# Redesigning a nanobody against a cupin domain

The target is a cupin type-2 domain-containing protein from an Acidimicrobiaceae bacterium.

Target sequence: MSRTEFDRIRTEGGYDEPYVVDFAVRGNPEMHAHPFDAVLLMTSGEFTLKFESNEQQMRAGDLCMVEAGTLHAEVCNAGEAIAIAAARPVSS

Starting nanobody, numbered sequentially: QVQLVESGGGSVQAGGSLRLSCAASGTISSIAYMGWFRQAPGKEREGVAALFRKYGAPYYADSVKGRFTVSLDNAKNTVYLQMNSLKPEDTALYYCAAVRDPFANAMRAEDYDYWGQGTQVTVSA

The predicted pose of the binder on its target:
Amino acid sequence: MSRTEFDRIRTEGGYDEPYVVDFAVRGNPEMHAHPFDAVLLMTSGEFTLKFESNEQQMRAGDLCMVEAGTLHAEVCNAGEAIAIAAARPVSS
Amino acid sequence: QVQLVESGGGSVQAGGSLRLSCAASGTISSIAYMGWFRQAPGKEREGVAALFRKYGAPYYADSVKGRFTVSLDNAKNTVYLQMNSLKPEDTALYYCAAVRDPFANAMRAEDYDYWGQGTQVTVSA
């Protein structure tokens, strides 16, 4: 997925301005949840996004959306896992 | 920039209570998390409690759940840590911290950008 398409999804979905996140540095391998909706696009490297009952391998070009309150963990064994990520207030 | 000023530390006997305050000032509108960390002598700084500012959603270390409560006074831009049923193991220098990035780990000290000077809590047996 391109950055342009990500920005369209972000803007149309009411997501805030994005952050650059390296999950090799900031990844939390323990289960946690955020009180906001998140969308991310991988730009380089890889990591495993784990949920309670499944997991998703994230590589450059992959997009993922995580709803507020969803338990997940970020496991990175690679040297980098860079994404652009945006948060959205919880809405109806 | 963000300035954080802690208060409310002191000495108390085991079983007692204290309430810490952290007043935030500066460019605080984009702060995502405010958190409480502590460092006991010879130990690493550890997350105690944190709050996602926008919704007041709390996070707690397992060692303090049920005893400590983090809360926010929006009017004063002040975060509180109500500490009940204090134990000698709670003795530490307590820090207030803040971070703008909502993708930070709320309970990890390395992810926080702004720090107060700390307030000492001492719990006697």

Nothing here has been assayed: every structure and every effect on binding is a model's prediction.

## CDR3 and CDR1

Q: In round 1, what's the verdict on R108W?

A: Very favourable: predicted binding improves greatly. In CDR3, the binder's Arg108 hydrogen-bonds to the backbone of target Val25, whereas Trp108 lies against target Arg26 and Asn28. Binder Asn105 trades its contact with target Asn28 for a hydrogen bond to the Arg26 backbone. The new packing may help, as may removing a positive charge near Arg26. The change is kept.

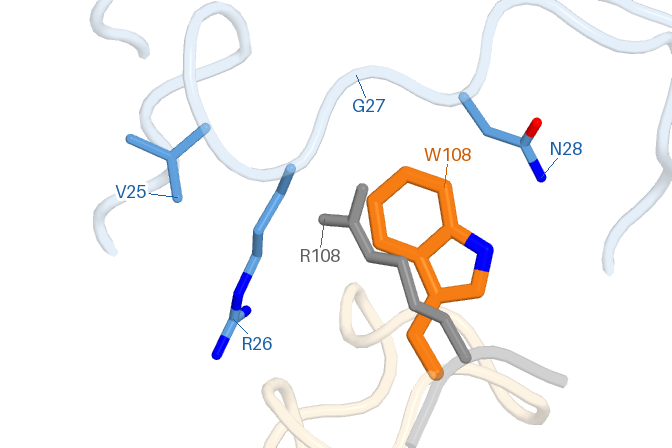
R108W beside target Val25, Arg26 and Asn28, with the old side chain gray, the new one orange and target residues blue. Only one of the repeated predictions is pictured each time, with dashes for its possible hydrogen bonds; a bond that most other predictions lack is treated as absent in the text.

Q: Is binding impaired by A104I/D111E in round 2?

A: Yes, severely, the model predicts. Beforehand, binder Ala104 grazes target Arg26 and binder Asp111 forms a salt bridge with it. The variant cannot be placed reliably, so contacts cannot show which change is responsible. Both are dropped.

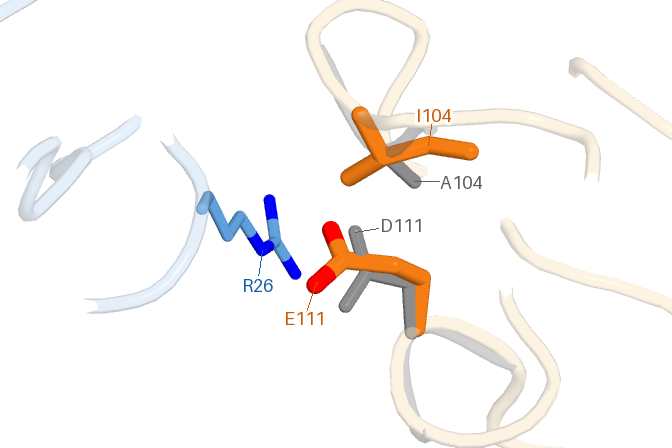
A104I/D111E near target Arg26, with the variant laid onto the earlier design's pose.

Q: In round 3, is Y33P an improvement or a regression over the best design so far?

A: A large predicted regression. Tyr33, in the binder's CDR1, only brushes target His34 and Phe36, and proline makes no lasting contact. Binder Tyr55 also loses its hydrogen bond to the backbone of target Val90. Proline may distort the backbone or remove support for neighbouring loops, and Tyr33 stays.

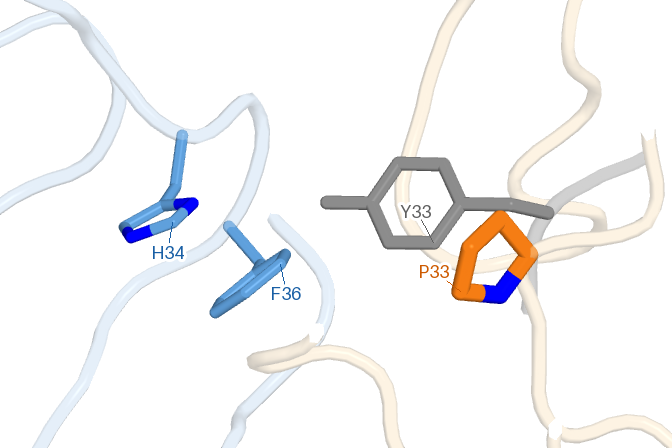
Y33P with target His34 and Phe36.

Q: Is the A104I variant of round 4 worse at binding than the best design so far?

A: Yes, it is predicted to be far worse. Isoleucine presses against target Arg26, which alanine hardly reaches, but Arg26 loses its salt bridge to binder Asp111 and its backbone hydrogen bond to binder Asn105. The added bulk seems to cost more in polar contacts than it repays in packing, and the change is set aside.

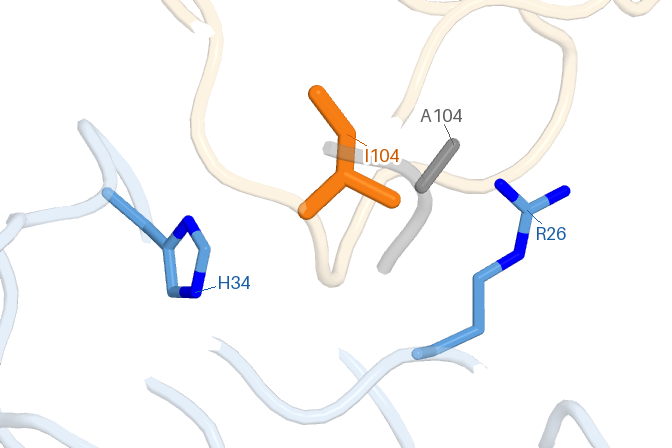
A104I with target Arg26 and His34.

## Around target Pro35, Phe36 and Tyr19

Q: What's the verdict on Y59L/A104I in round 5?

A: Favourable: modelled binding improves. In CDR2, binder Tyr59 only skims target Ala33 and Pro35, while Leu59 settles against the nonpolar ring of Pro35. Binder Ile104 again meets target Arg26. Elsewhere in CDR2, Lys54 gains a salt bridge and Tyr55 a hydrogen bond to target Asp16, as binder Phe52 and Tyr55 leave target Pro35.

Only Y59L separates this variant from round 4, so leucine makes the difference when Ile104 is present, perhaps by letting CDR2 sit differently. Both changes are carried forward.

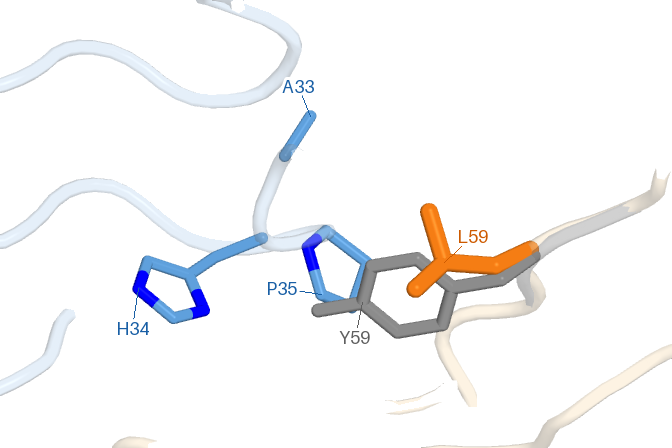
Y59L with target Ala33, His34 and Pro35, the old binder laid onto the new pose.

Q: Does P102R impair binding in round 6?

A: Yes, predicted binding falls sharply. Proline and arginine both rest on target Tyr19, so the contacts do not explain the drop. Proline's rigidity may help to shape CDR3, and the binder keeps Pro102.

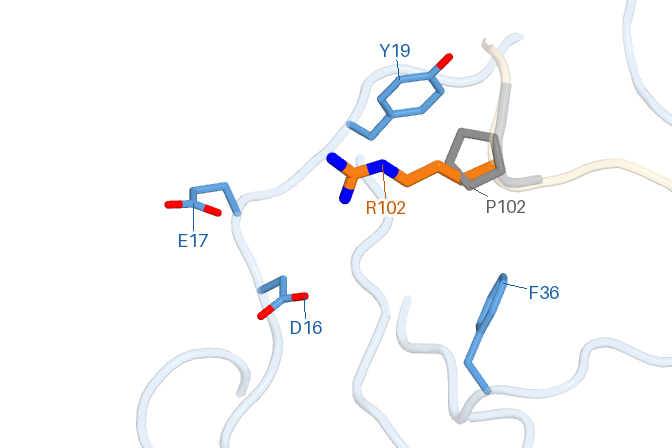
P102R with target Asp16, Glu17, Tyr19 and Phe36.

Q: For binding, is F52M in round 7 a step forward or back?

A: A long step back, by prediction. Binder Phe52 sits against target Phe36. Methionine reaches both Phe36 and neighbouring Pro35, but binder Tyr33 and Ala57 lose their hold on that proline. A flexible chain may organise this patch less well than an aromatic ring. Phe52 stays.

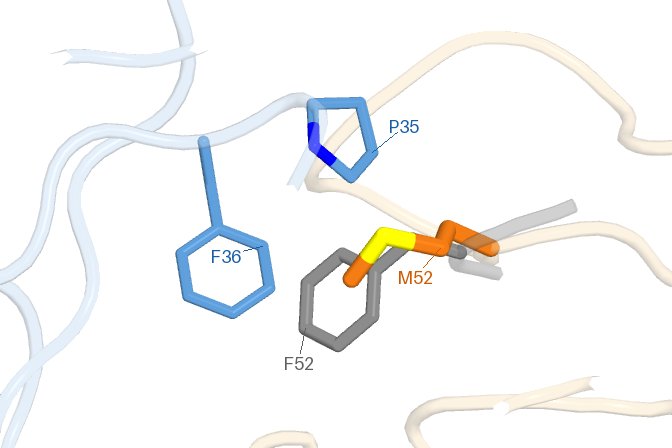
F52M with target Pro35 and Phe36.

## Target Arg26 and the aromatic patch

Q: Does the D111E variant of round 8 bind worse than the best design so far?

A: No, their predictions are comparable. Binder Asp111 now has a backbone hydrogen bond with target Arg26. The longer glutamate keeps it, adding a salt bridge to Arg26 and a hydrogen bond to target Asn28. These bring no net gain, possibly because ordering and desolvating the side chain offsets them. The change is not adopted.

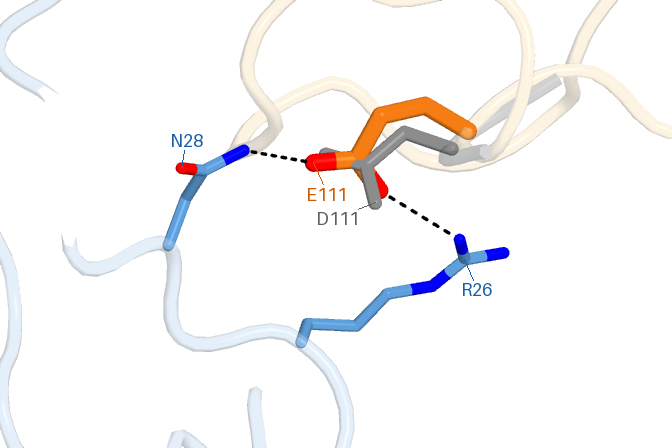
D111E with target Arg26 and Asn28.

Q: In round 9, what's the verdict on D101F?

A: Favourable, with stronger computed binding. Binder Asp101 touches target Arg26 and forms a salt bridge with it. Phenylalanine gives up the charge pair but spreads across target Tyr19, Val21 and Arg26, while binder Ile104 eases off that arginine. Covering this largely nonpolar surface appears to be worth more than the salt bridge. The change is kept.

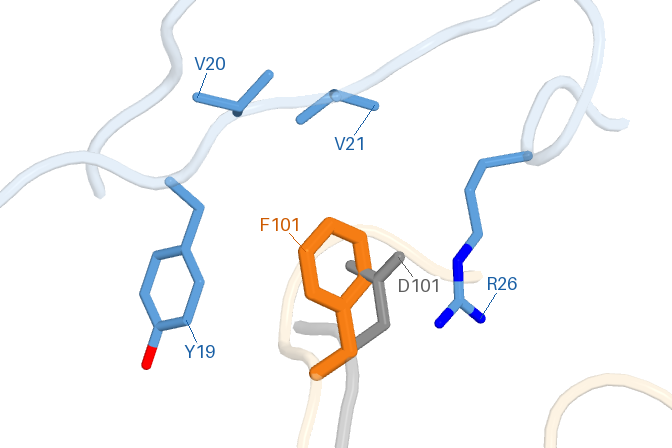
D101F with target Tyr19, Val21 and Arg26.

Q: Is binding impaired by F52T in round 10?

A: Yes, heavily, according to the model. Threonine has no steady contact to replace that of binder Phe52 with target Phe36, and binder Tyr55 loses its backbone bond to target Ala87 and its packing against Arg88. Methionine costs the same Ala87 bond, which suggests that the ring also positions its neighbours. Phe52 is retained.

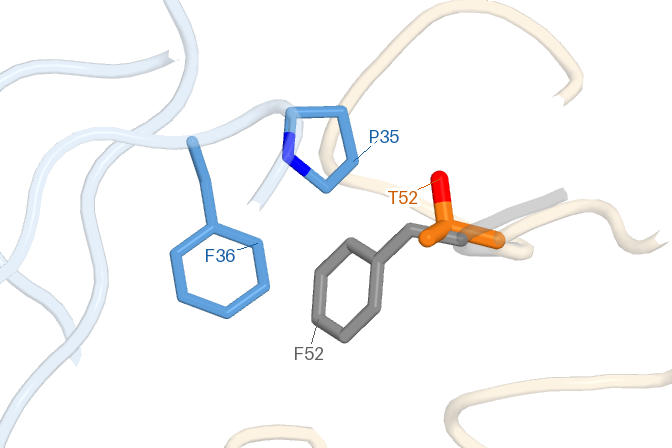
F52T with target Pro35 and Phe36.

Q: Is N105R, in round 11, an improvement or a regression?

A: A steep regression in expected binding. Binder Asn105 nestles against target Asn28 and His32. Arginine instead reaches target Arg26 and hydrogen-bonds to the Val25 backbone, while binder Trp108 comes off target Asn28. A long, positive side chain is probably a poor match beside Arg26. Asn105 stays.

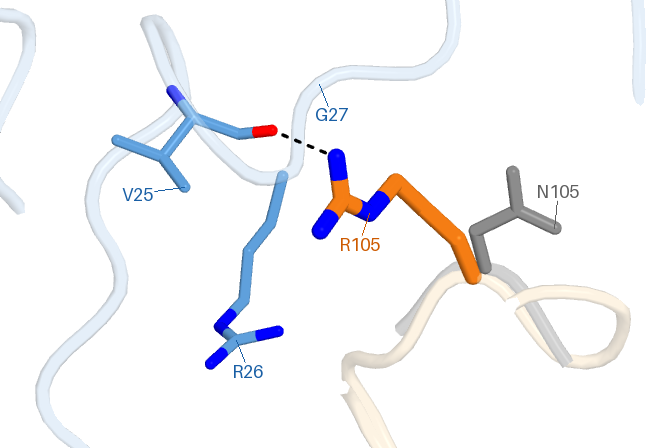
N105R with target Val25, Arg26 and Gly27, the old binder laid onto the new pose.

## CDR2 against target Asp16 and Ala87 to Pro89

Q: Is the Y55D/L59N variant of round 12 worse at binding than the best design so far?

A: Yes, far worse in the model. Binder Tyr55 contacts target Asp16, Phe36, Ala87, Arg88 and Pro89, with hydrogen bonds to Asp16 and the backbones of Ala87 and Arg88. Binder Leu59 covers target Pro35. With two small polar replacements, no dependable pose emerges. Lost nonpolar packing is a plausible cause, but neither change can be singled out, and both are discarded.

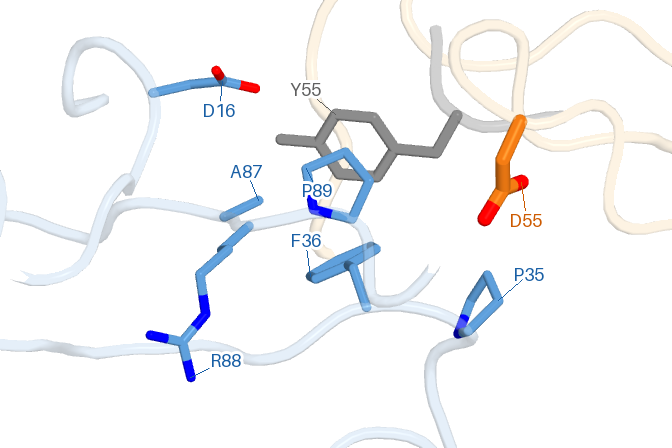
Y55D with target Asp16, Pro35, Phe36 and Ala87 to Pro89.

Q: What's the verdict on Y55M in round 13?

A: Unfavourable, with much weaker predicted binding. Methionine finds target Pro35, Phe36, Pro89 and Val90 but makes none of tyrosine's hydrogen bonds, and binder Tyr33 and Leu59 slip off target Pro35. Nonpolar contact alone seems insufficient here, so Tyr55 remains.

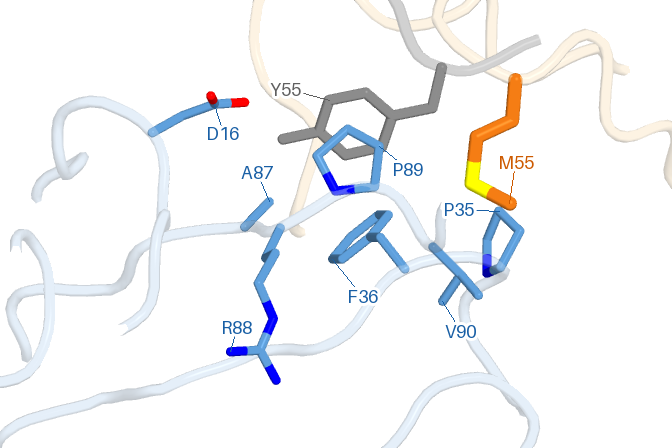
Y55M with target Asp16, Pro35, Phe36 and Ala87 to Val90.

## CDR3 beside target Asn28

Q: Does W108R impair binding in round 14?

A: No, predicted binding is preserved. Binder Trp108 leans on target Asn28, which the restored arginine scarcely reaches. Tryptophan's advantage in round 1 apparently depends on its surroundings, which have since changed. With nothing gained, Trp108 is carried into the next comparison.

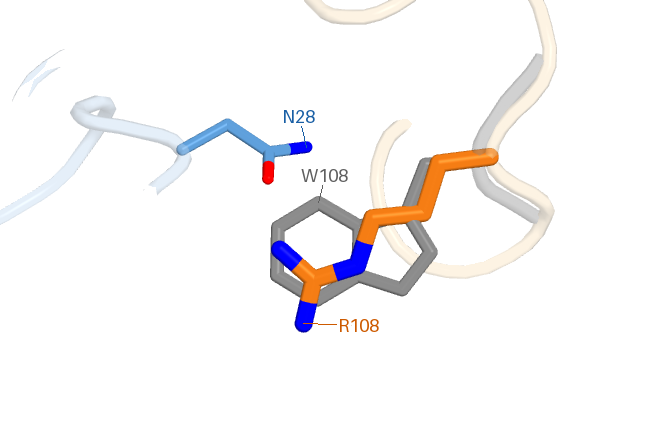
W108R with target Asn28.

Q: In round 15, is W108D an improvement or a regression over the best design so far?

A: A predicted improvement. Aspartate replaces tryptophan's packing against target Asn28 with a hydrogen bond. Binder Asp111 also bonds to that asparagine, and binder Asp113 gains a salt bridge with target Arg26. This polar network seems to outweigh the like charge of nearby target Glu30. The change is kept.

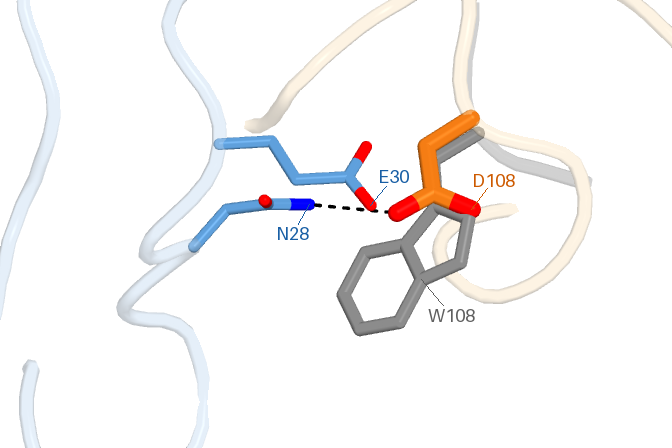
W108D with target Asn28 and Glu30.

## Across CDR3 and CDR2

Q: Is the F101W variant of round 16 worse at binding than the best design so far?

A: Yes, it is computed to be worse. Tryptophan keeps the contacts of binder Phe101 with target Tyr19 and Arg26 but loses Val21. The larger ring may fit this surface less closely, and Phe101 stays.

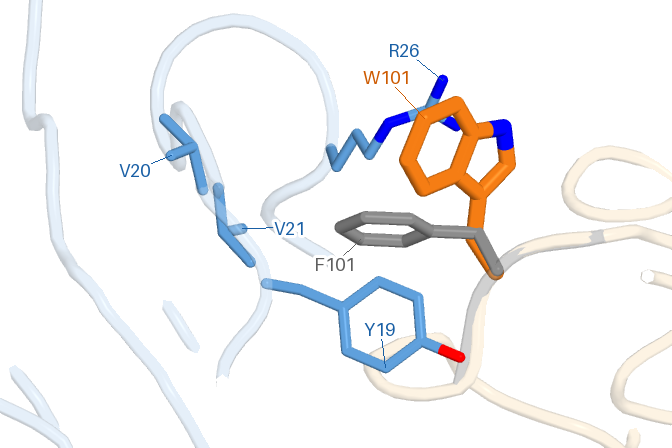
F101W with target Tyr19, Val21 and Arg26.

Q: What's the verdict on R100L in round 17?

A: Neutral: modelled binding is about the same. Arginine and leucine alike have only marginal contact with target Tyr19, which may be why removing the charge matters so little. The binder keeps Arg100.

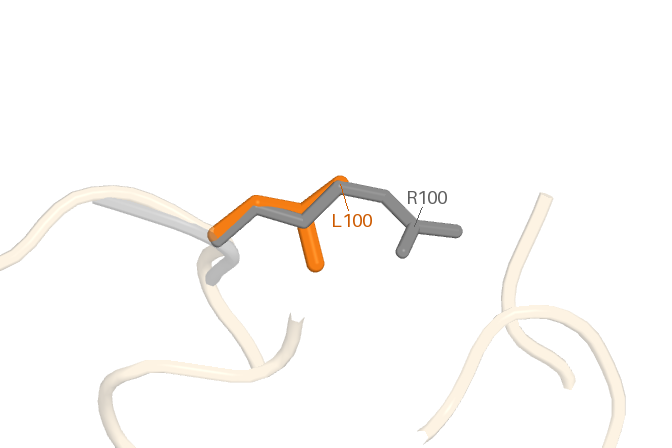
R100L, with no target residue close enough to be drawn.

Q: Is binding impaired by Y55P in round 18?

A: Yes, the predicted loss is large. Proline gives up the hydrogen bonds and broad packing of binder Tyr55 and merely brushes target Pro35, Pro89 and Val90. The loss extends to CDR3, where Asn105 leaves target His32 and Asp108 loses its bond to target Asn28. Tyr55, which is retained, may help seat the whole nanobody.

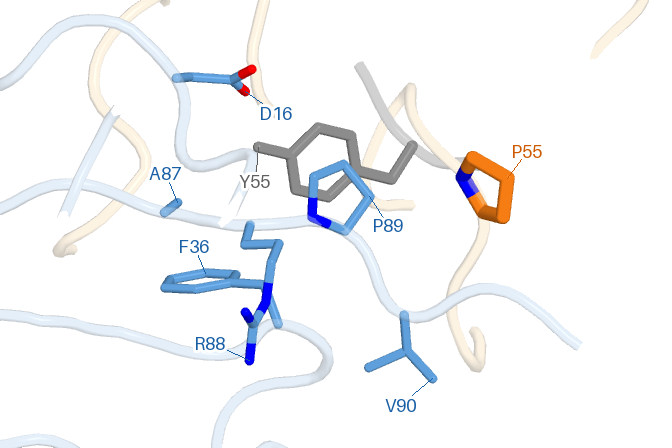
Y55P with target Asp16, Phe36 and Ala87 to Val90.

Q: In round 19, does I104Q improve on the best design so far or fall behind it?

A: It falls far behind in predicted binding. Binder Ile104 lightly touches target Arg26, His32 and His34. Glutamine presses on Arg26, which loses its salt bridge to binder Asp113. As in round 4, the change may disturb that arginine's polar partners, though round 5 shows that contact with it can be tolerated. Ile104 stays.

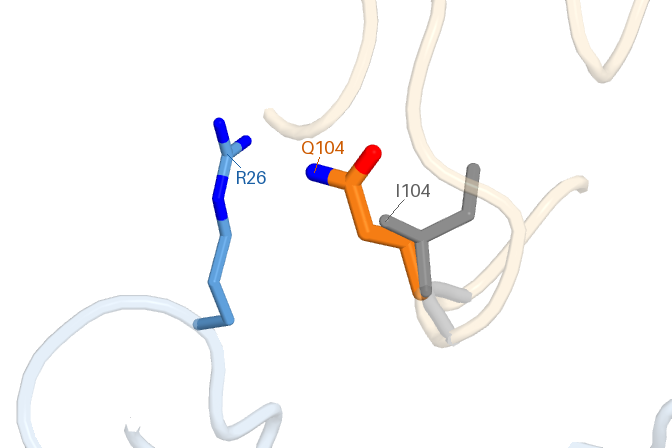
I104Q with target Arg26.

## The whole interface

The best design overall comes from round 15 and carries Y59L/D101F/A104I/R108D relative to the start. It is predicted to bind far better than the starting nanobody, and its interface is modelled with confidence.

Its sequence: QVQLVESGGGSVQAGGSLRLSCAASGTISSIAYMGWFRQAPGKEREGVAALFRKYGAPLYADSVKGRFTVSLDNAKNTVYLQMNSLKPEDTALYYCAAVRFPFINAMDAEDYDYWGQGTQVTVSA

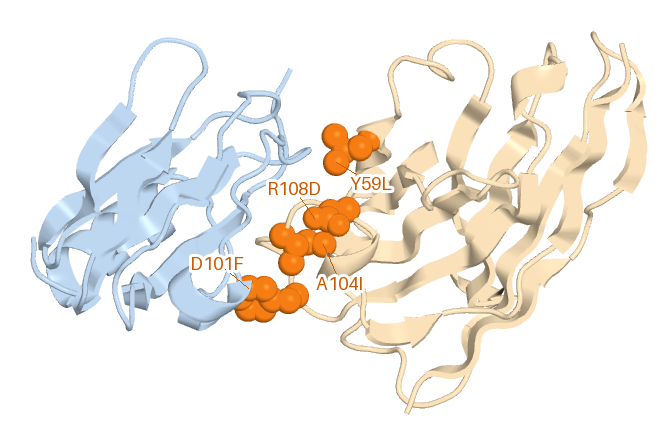
The final complex, with the target pale blue, the binder pale orange and the side chains that differ from the start as orange spheres.

The predictions favour a binder that covers two nonpolar patches. In CDR2, they favour aromatic Phe52 against target Phe36, Leu59 (tested alongside Ile104) against target Pro35, and Tyr55, which combines broad packing with hydrogen bonds to target Asp16 and the Ala87 and Arg88 backbones. In CDR3, they favour Phe101 and Pro102 over target Tyr19. Binder Phe103, never varied, spans target Tyr19, Val21, Phe36, Ala85 and Ala86.

Beside these patches, the predictions favour short polar or acidic side chains: binder Asn105, Asp108 and Asp111 around target Asn28, and binder Asp113 paired with target Arg26. Binder positions 100, 108 and 111 tolerate some variety.

They disfavour proline at binder positions 33 and 55, arginine at 102 and 105, glutamine at 104, tryptophan in place of Phe101, and loss of the aromatic ring at 52 or 55. Isoleucine at 104 fares badly without Leu59, so each change is best judged together with the rest of the interface.